Interviewer: What is the target, and where does the binder sit?

Designer: It is a bacterial TNT domain-containing protein, or possibly one domain of it. The site is a largely hydrophobic surface of strands and adjoining loops, with two arginines in the loops. The binder is a helical miniprotein of 65 residues.

Interviewer: The target sequence is: MGDLTLRRAVLLLALAASACAGPPPLPPGARPDLAREWVTPQGYRWPPDNGFGERATYLVLPPGMLLDRFGQDNGRFFSPRGAAFGARALPSDCATLPYRVYRVQAPLLARVGYALPWFGEPGGATQLLTDASAEQLLADGTLVAVPGGEAPCPR

The starting binder is: DEEELEDAIEIFADMLRLLFKDPEVGKQLLKHFSKKEVKEIRKKLKDMSPEELIMLYMKVFMSPN

The two are predicted to dock like this:
């Protein structure tokens, strides 16, 4: 045991550096390969402006449009049915998310645009943001759930 | 303004192109067109103008069959 004081200092620095410099844990539901640069102790580093690129606008969607969503029905984000998962720029593990398809039954106002590249994902899917959640729109009949088929996950 | 309107039209046209590519919409298209015609429509979606896409939508979803 040459320099016990140095070995203790090196060990303590390694433990302290590991404890202090360790990345924050991934939020629940995050995909396992999500780069830690997208995470803070408070959660995900969310994109500005709800993830919309520069061309976002408002549209009234007519009846017959088909939308889908990854996530619980309490959310307000949709895509046209079948948009690739990575094009939605989500941090989540696709396989663990609920997936539903909806048909528009009555005129539906939404902010529409293209998803900003984010979370190391390419983005670019058409993205819709509604004022009411999917569950509220189902309850008032503006949307109806339809058979979804396979979720458009990677692979 | 005019730029915002142009953006809205193009986004909506893109949504209509995706709609008409959807296999479930194929059943609706077949109420108005033959199988051969549906195949040709789907090949031409990227080249259809917003006006043509809107007219197709009205024919397929707004007309009784």
């Amino acid at each position: 045991m040459g320099d016990l004081t140095l070995r203790r200092a090196v060990l303590l620095l390694a433990l302290a550096a590991s404890a202090c410099a360790g990345p924050p844990p991934l939020p629940p539901g995050a995909r396992p390969d999500l780069a830690r640069e997208w995470v803070t102790p408070q959660g995900y580093r969310w994109p500005p402006d709800n993830g919309f690129g520069e061309r976002a606008t408002y549209l009234v969607l007519p009846p017959g449009m088909l939308l889908d969503r990854f996530g619980q029905d309490n959310g307000r984000f949709f895509s046209p049915r079948g948009a690739a998962f990575g094009a939605r720029a989500l941090p989540s593990d696709c396989a663990t998310l609920p997936y539903r398809v909806y048909r528009v039954q009555a005129p539906l106002l939404a902010r529409v645009g293209y998803a900003l590249p984010w979370f190391g994902e390419p983005g670019g899917a058409t993205q819709l943001l509604t004022d009411a959640s999917a569950e509220q729109l189902l309850a008032d009949g503006t949307l109806v759930a339809v058979p979804g088929g396979e979720a458009p996950c990677p692979r | 303004d005019e730029e915002e309107l142009e953006d809205a039209i193009e986004i909506f046209a893109d949504m209509l192109r995706l709609l008409f590519k959807d296999p479930e919409v194929g059943k609706q298209l077949l109420k108005h067109f033959s199988k051969k015609e549906v195949k040709e429509i789907r090949k031409k979606l990227k080249d259809m103008s917003p006006e043509e896409l809107i007219m197709l939508y009205m024919k397929v979803f707004m007309s009784p069959n």

How do they meet?

Designer: All the structures and outcomes we discuss are computed, not measured. Binder helix 1 makes most of the contacts: I11, F12, M15, L18 and L19 lie against the hydrophobic surface, and D14 hydrogen-bonds to target Y114. Binder D7 and D22 form salt bridges with target R55 and R81, respectively. From helix 4, Y57 and F61 reach target P62, P63 and G64.

Interviewer: Binder F12 rests against target L59 and P62. Would you expect F12->Y to loosen the binder's hold?

Designer: Yes, the predicted hold loosens. Tyrosine keeps both partners, while binder A8 reaches target T57 and binder I11 reaches target R55. The added hydroxyl may be poorly suited to these nonpolar neighbours. The starting design remains the incumbent, the best so far, on which each new swap is made.

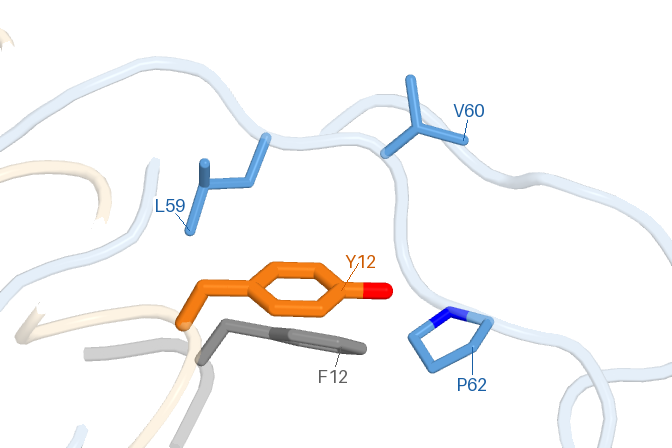
F12->Y beside target L59, V60 and P62, with the old side chain gray, the new one orange and target residues blue. The close-ups each come from a single predicted structure, whose polar contacts are dashed; the text goes by what most predictions agree on, which may be fewer bonds.

Interviewer: Binder D14 bonds to target Y114, and binder Y57 touches target P62 and hydrogen-bonds to the P63 backbone. Is binding lost with D14->F/Y57->R?

Designer: Yes, predicted binding declines sharply, and no reliable bound arrangement emerges. Replacing two hydrogen-bonding side chains is a plausible cause, but I can't divide the blame between them.

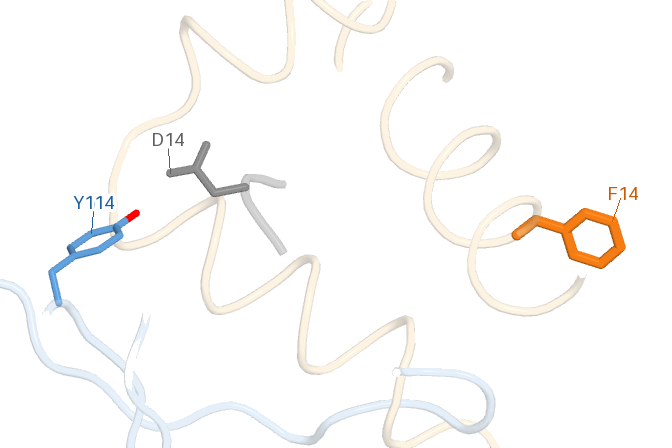
D14->F near target Y114, with the variant overlaid on the earlier pose.

Interviewer: Binder K46, in helix 3, has no lasting contact with the target. Would the K46->P variant bind less well than the incumbent?

Designer: No, it is predicted to bind better, and it becomes the incumbent. Proline makes no lasting contact either, so the interface doesn't explain the gain. Its restricted backbone might influence the binder's own shape.

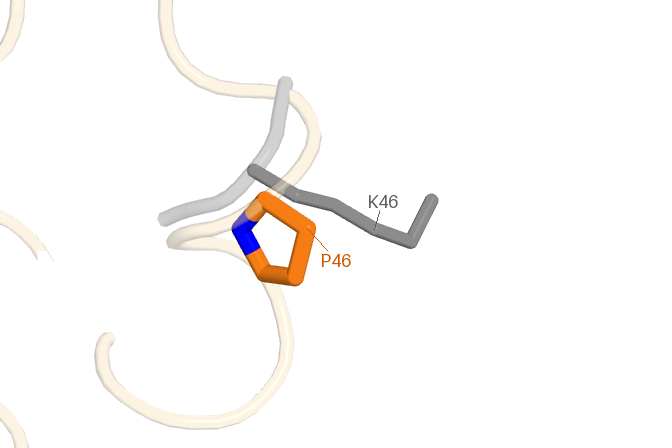
K46->P, with no target residue near enough to draw.

Interviewer: Binder E24, in helix 2, only grazes target L66 and R81. Does E24->D help or hurt?

Designer: Neither, in the prediction. The shorter aspartate forms a salt bridge with target R81, which may add little because binder D22 already pairs with that arginine. The incumbent keeps E24.

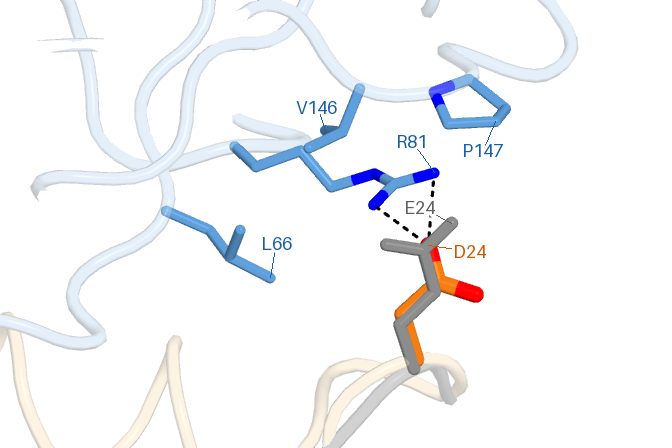
E24->D with target L66, R81, V146 and P147.

Interviewer: Binder D7 lies against target R55 and pairs with its charge. Does the D7->E variant bind more tightly than the incumbent?

Designer: No, modelled binding is much weaker, and the binder can't be placed with confidence. The charge is unchanged, so I suspect geometry: one extra methylene may put the carboxylate in an unsuitable spot.

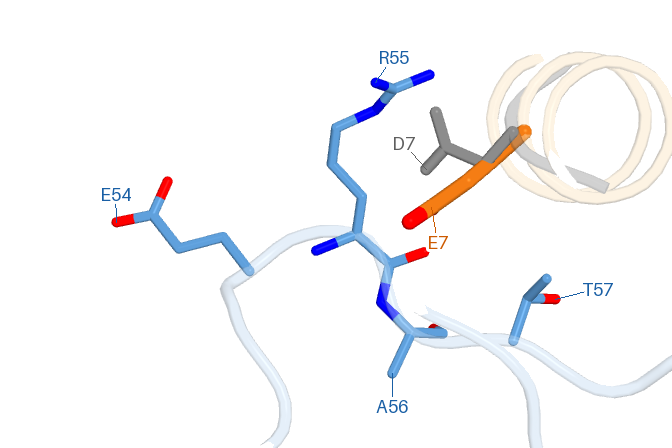
D7->E overlaid on the earlier pose, beside target E54, R55, A56 and T57.

Interviewer: Binder E10, in helix 1, also forms a salt bridge with target R55. Would you expect E10->R to loosen the hold?

Designer: No, it tightens the predicted hold. Arginine hydrogen-bonds to target Y114, while binder E3 takes up a salt bridge with target R55. The binder seems to gain a partner while other acids keep that arginine satisfied. The incumbent now carries E10->R/K46->P.

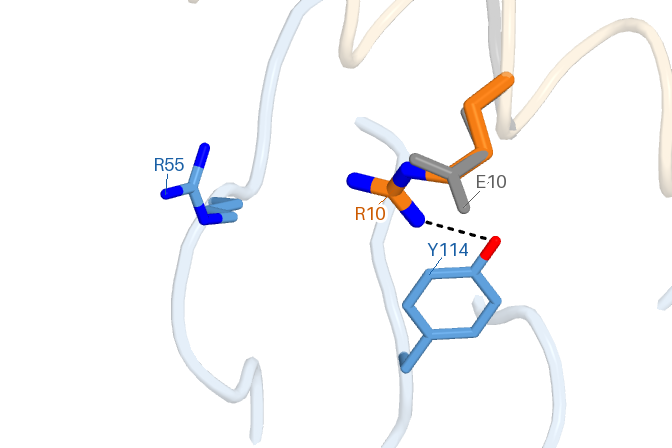
E10->R with target R55 and Y114.

Interviewer: Binder I11 nestles against target V112 and Y114. Is binding lost with I11->Y?

Designer: Yes, computed binding falls steeply, leaving no trustworthy pose to inspect. A space that suits a compact, branched side chain probably can't accommodate a long aromatic one.

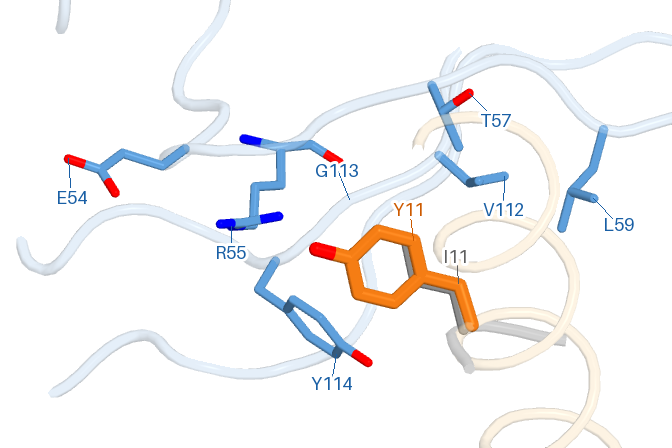
I11->Y overlaid on the earlier pose, among target residues including T57, L59, V112 and Y114.

Interviewer: Binder L19 touches target M65 and L66. Would the L19->V variant bind less well than the incumbent?

Designer: Yes, far less well by prediction. Valine keeps target M65 but misses L66. Binder A8 and I11 gain target T57, while binder R10 loses its bond to target Y114, and binder E3 and F12 lose packing against target R55 and P62, respectively. In this setting, the shorter side chain seems to shift helix 1 without enough compensation.

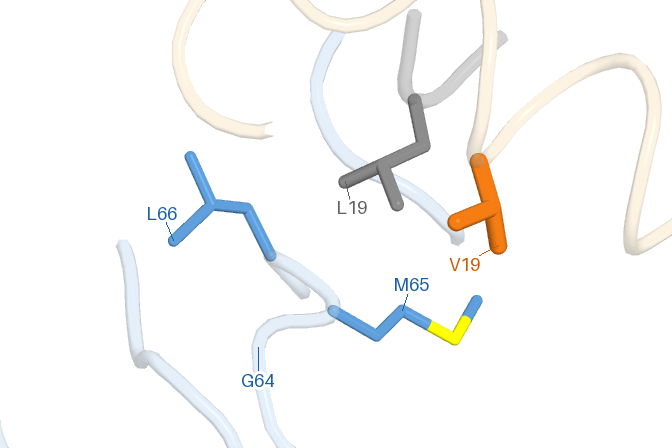
L19->V beside target G64, M65 and L66.

Interviewer: Binder L18 sits on target P80. Does L18->Q help or hurt?

Designer: It hurts predicted binding badly. Glutamine touches target A83 instead. New contacts appear, including binder E24 and V25 with target R81, but binder L16 and L19 lose target M65 and L66, respectively. A polar amide is probably a poor substitute for leucine against a proline ring.

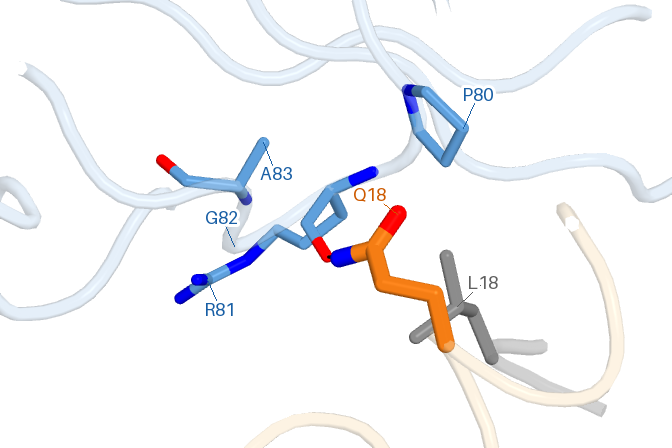
L18->Q with target P80, R81, G82 and A83.

Interviewer: Binder F61 lies over target G64. Does the F61->Y variant bind more tightly than the incumbent?

Designer: No, it is expected to bind much more weakly. Tyrosine still covers target G64, and target L66 trades binder D22 for V25. Those small changes don't explain so large a drop, though the hydroxyl may lack a partner in this particular pose.

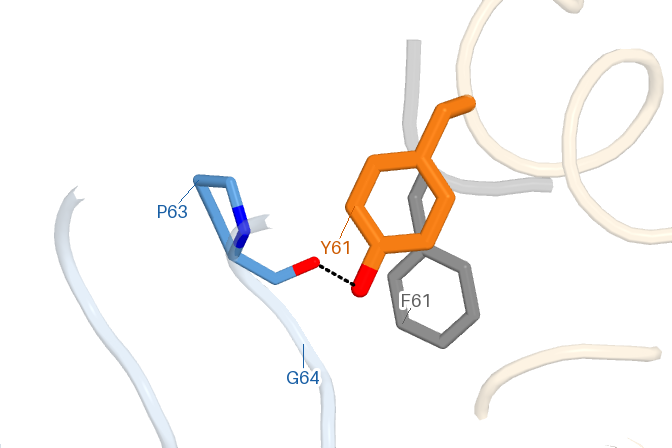
F61->Y beside target P63 and G64.

Interviewer: Binder E3, early in helix 1, touches target R55 and forms a salt bridge with it. Would you expect E3->Q to loosen the hold?

Designer: No, the modelled hold is about the same. Glutamine keeps the contact without the charge pairing, so that bridge looks dispensable, perhaps because binder D7 supplies another. The incumbent stays.

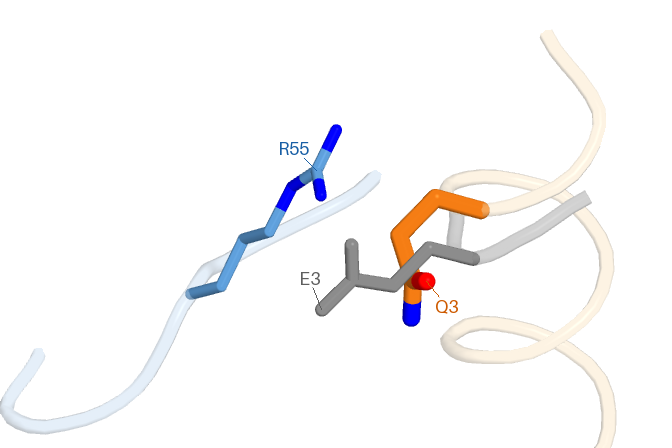
E3->Q next to target R55.

Interviewer: Back to binder F61 and its contact with target G64. Is binding lost with F61->S?

Designer: Yes, predicted binding declines greatly. Serine makes no stable contact with the target. Despite some gains elsewhere, binder L16 loses target M65, and binder L19 and D22 lose target L66. A large ring here may help seat the neighbouring interface.

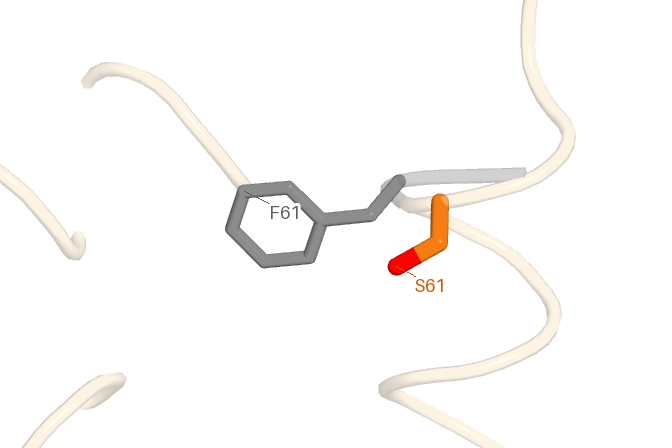
F61->S with the old binder overlaid on the new pose and no target residue near enough to draw.

Interviewer: In the incumbent, L19 meets target M65 and L66, and F61 meets target G64. Would the L19->V/F61->Y variant bind less well?

Designer: No, it is predicted to bind better, although each swap alone is strongly unfavorable. V19 keeps only target M65, while Y61 now lies against target P62 and P63 and hydrogen-bonds to the P63 backbone. Binder A8 gains target T57, and binder I11 gains A56 and T57. Binder F12 gives up target P62 and M65, and binder M15 gives up P80.

My inference is that the smaller valine lets the binder settle where tyrosine can make its bond, which in turn makes the shift worthwhile. Both swaps join the incumbent.

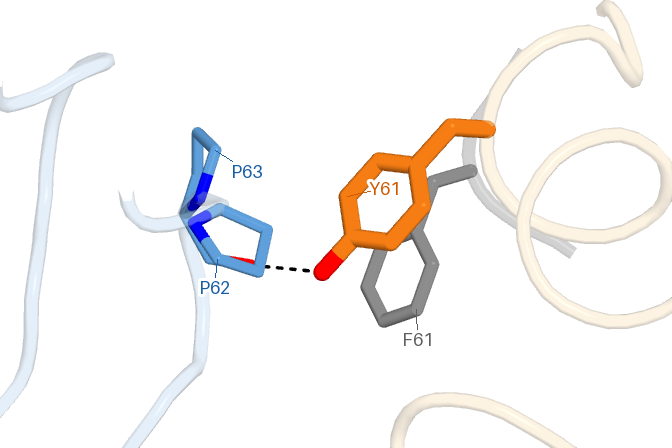
F61->Y beside target P62 and P63, with the old binder overlaid on the new pose.

Interviewer: Binder L18 still rests on target P80, and binder Y57 now only brushes target P62. Does L18->Q/Y57->F help or hurt?

Designer: It hurts a great deal in the prediction. Q18 stays on target P80 and F57 lies against P62, so the contacts alone don't explain it. Glutamine's earlier result makes it the suspect, but this design doesn't separate the two swaps.

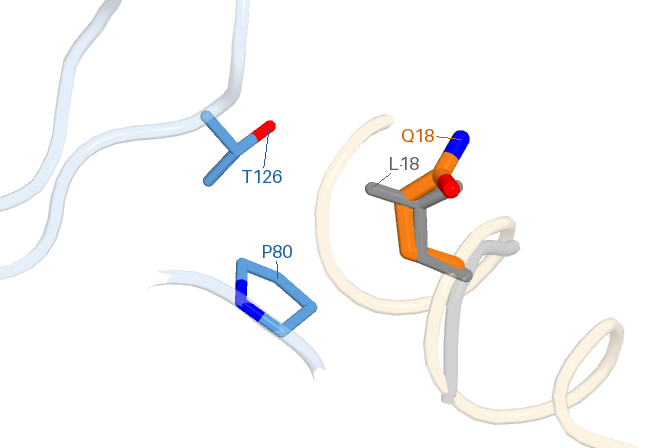
L18->Q with target P80 and T126.

Interviewer: Binder I9, in helix 1, has no consistent target partner, while L18 has target P80. Does the I9->M/L18->Q variant bind more tightly than the incumbent?

Designer: No, computed binding is far weaker, with no dependable placement of the binder. Methionine doesn't rescue a design carrying glutamine at 18, and its own effect is unknown.

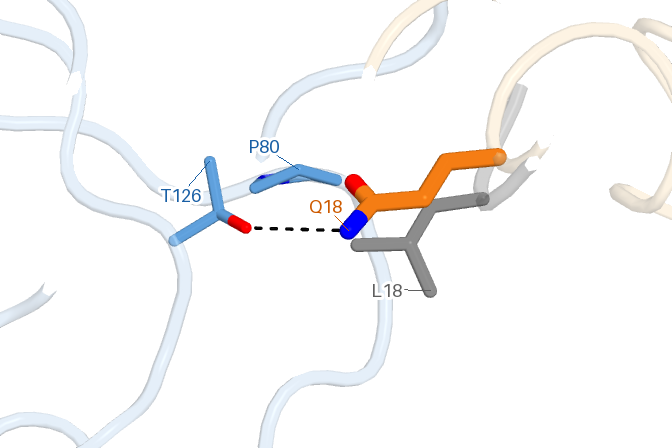
The L18->Q swap of this pair, near target P80 and T126.

Interviewer: Binder M15 reaches target L59, L61, M65 and V112, and binder V19 touches M65. Would you expect M15->F/V19->I to loosen the hold?

Designer: Yes, the predicted hold loosens. F15 exchanges target V112 for P62, and I19 keeps M65. Binder L18 gains target T126 and binder E24 pairs with target R103, but binder Y61 loses both target P62 and its bond to the P63 backbone. Added bulk from either swap may disturb the seating that this tyrosine needs.

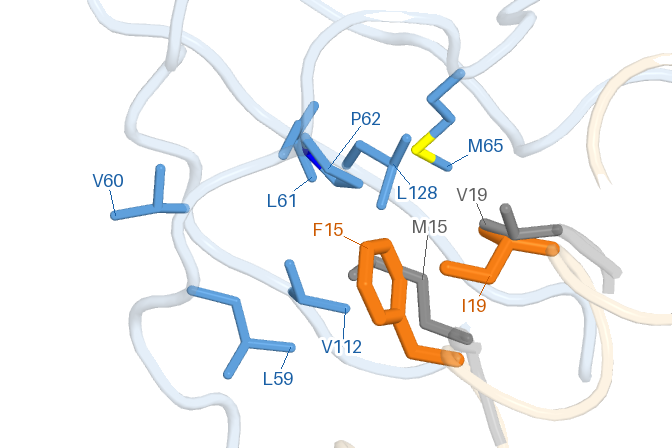
M15->F/V19->I among target L59, V60, L61, P62, M65, V112 and L128.

Interviewer: Take binder L18, on target P80, by itself in this incumbent. Is binding lost with L18->Q?

Designer: Yes, modelled binding drops heavily, and no convincing pose remains. This swap alone could therefore account for the losses in both paired designs containing it. The position appears to need a nonpolar side chain.

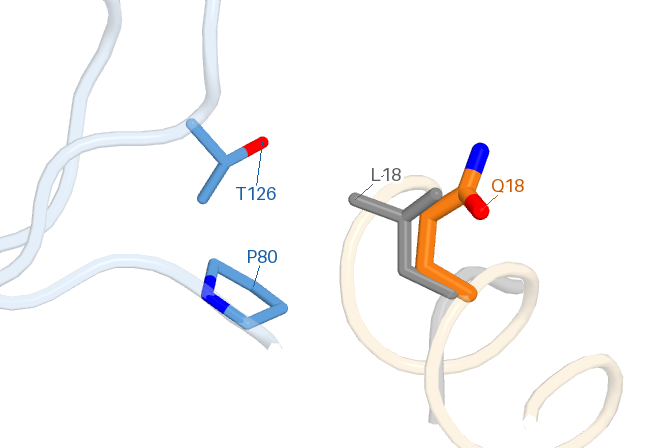
L18->Q overlaid on the earlier pose, beside target P80 and T126.

Interviewer: Binder I11 now touches target A56, T57, V112 and Y114. Would the I11->W variant bind less well than the incumbent?

Designer: Yes, it is expected to bind much less well, and its position on the target is uncertain. As with tyrosine, the likely trouble is a large ring crowding a snug space.

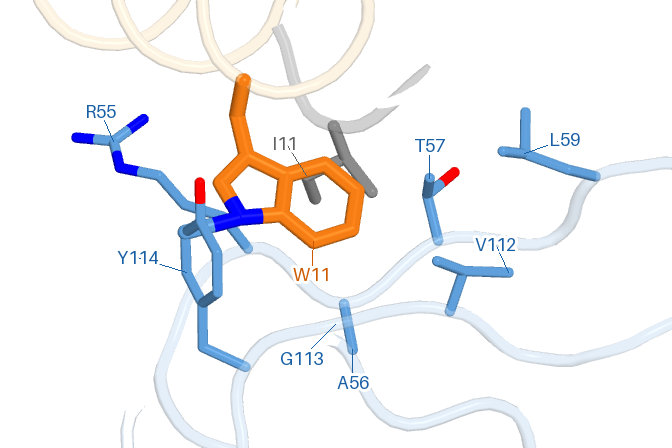
I11->W overlaid on the earlier pose, among target residues including A56, T57, V112 and Y114.

Interviewer: Binder K36, in helix 3, makes no persistent target contact. Does K36->E help or hurt?

Designer: It hurts predicted binding severely, and no reliable complex emerges. The contacts offer no explanation. Reversing the charge might disturb the binder's own fold or electrostatics, but that is conjecture.

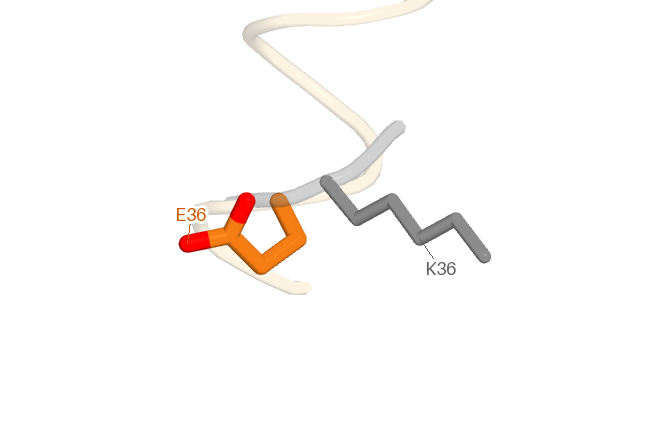
K36->E, with no target residue close enough to show.

Interviewer: Which design is best overall?

Designer: The one carrying E10->R/L19->V/K46->P/F61->Y. It is predicted to bind far better than the start, with a confidently modelled interface.

Its sequence is: DEEELEDAIRIFADMLRLVFKDPEVGKQLLKHFSKKEVKEIRKKLPDMSPEELIMLYMKVYMSPN

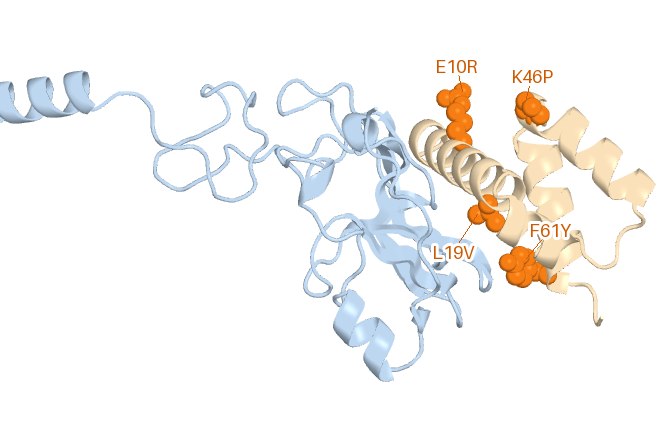
The whole final complex, with the target pale blue, the binder pale orange and side chains that differ from the start as orange spheres.

Interviewer: What does this target want from a binder?

Designer: The predictions favor a helix with a closely fitted hydrophobic face. That means compact I11 against target A56, T57, V112 and Y114, phenylalanine at 12 against target L59, flexible M15 across target L59, L61, M65 and V112, and leucine at 18 on target P80.

Around that face, the favored design places acids: D7 at target R55, D14 at target Y114, and D22 and E24 at target R81. Binder V25 adds packing against target M65 and L66. Valine at 19 and tyrosine at 61 are favored as a pair, with the tyrosine bonding to the target's P63 backbone. Binder R10 and P46 are favored too, though neither is among the final interface contacts.

The predictions argue against large aromatics at binder position 11, tyrosine at 12, glutamine at 18, a longer acid at 7, serine at 61 and glutamate at 36. They also argue against making either swap of the 19 and 61 pair alone, because the side chain that suits one position depends on the other.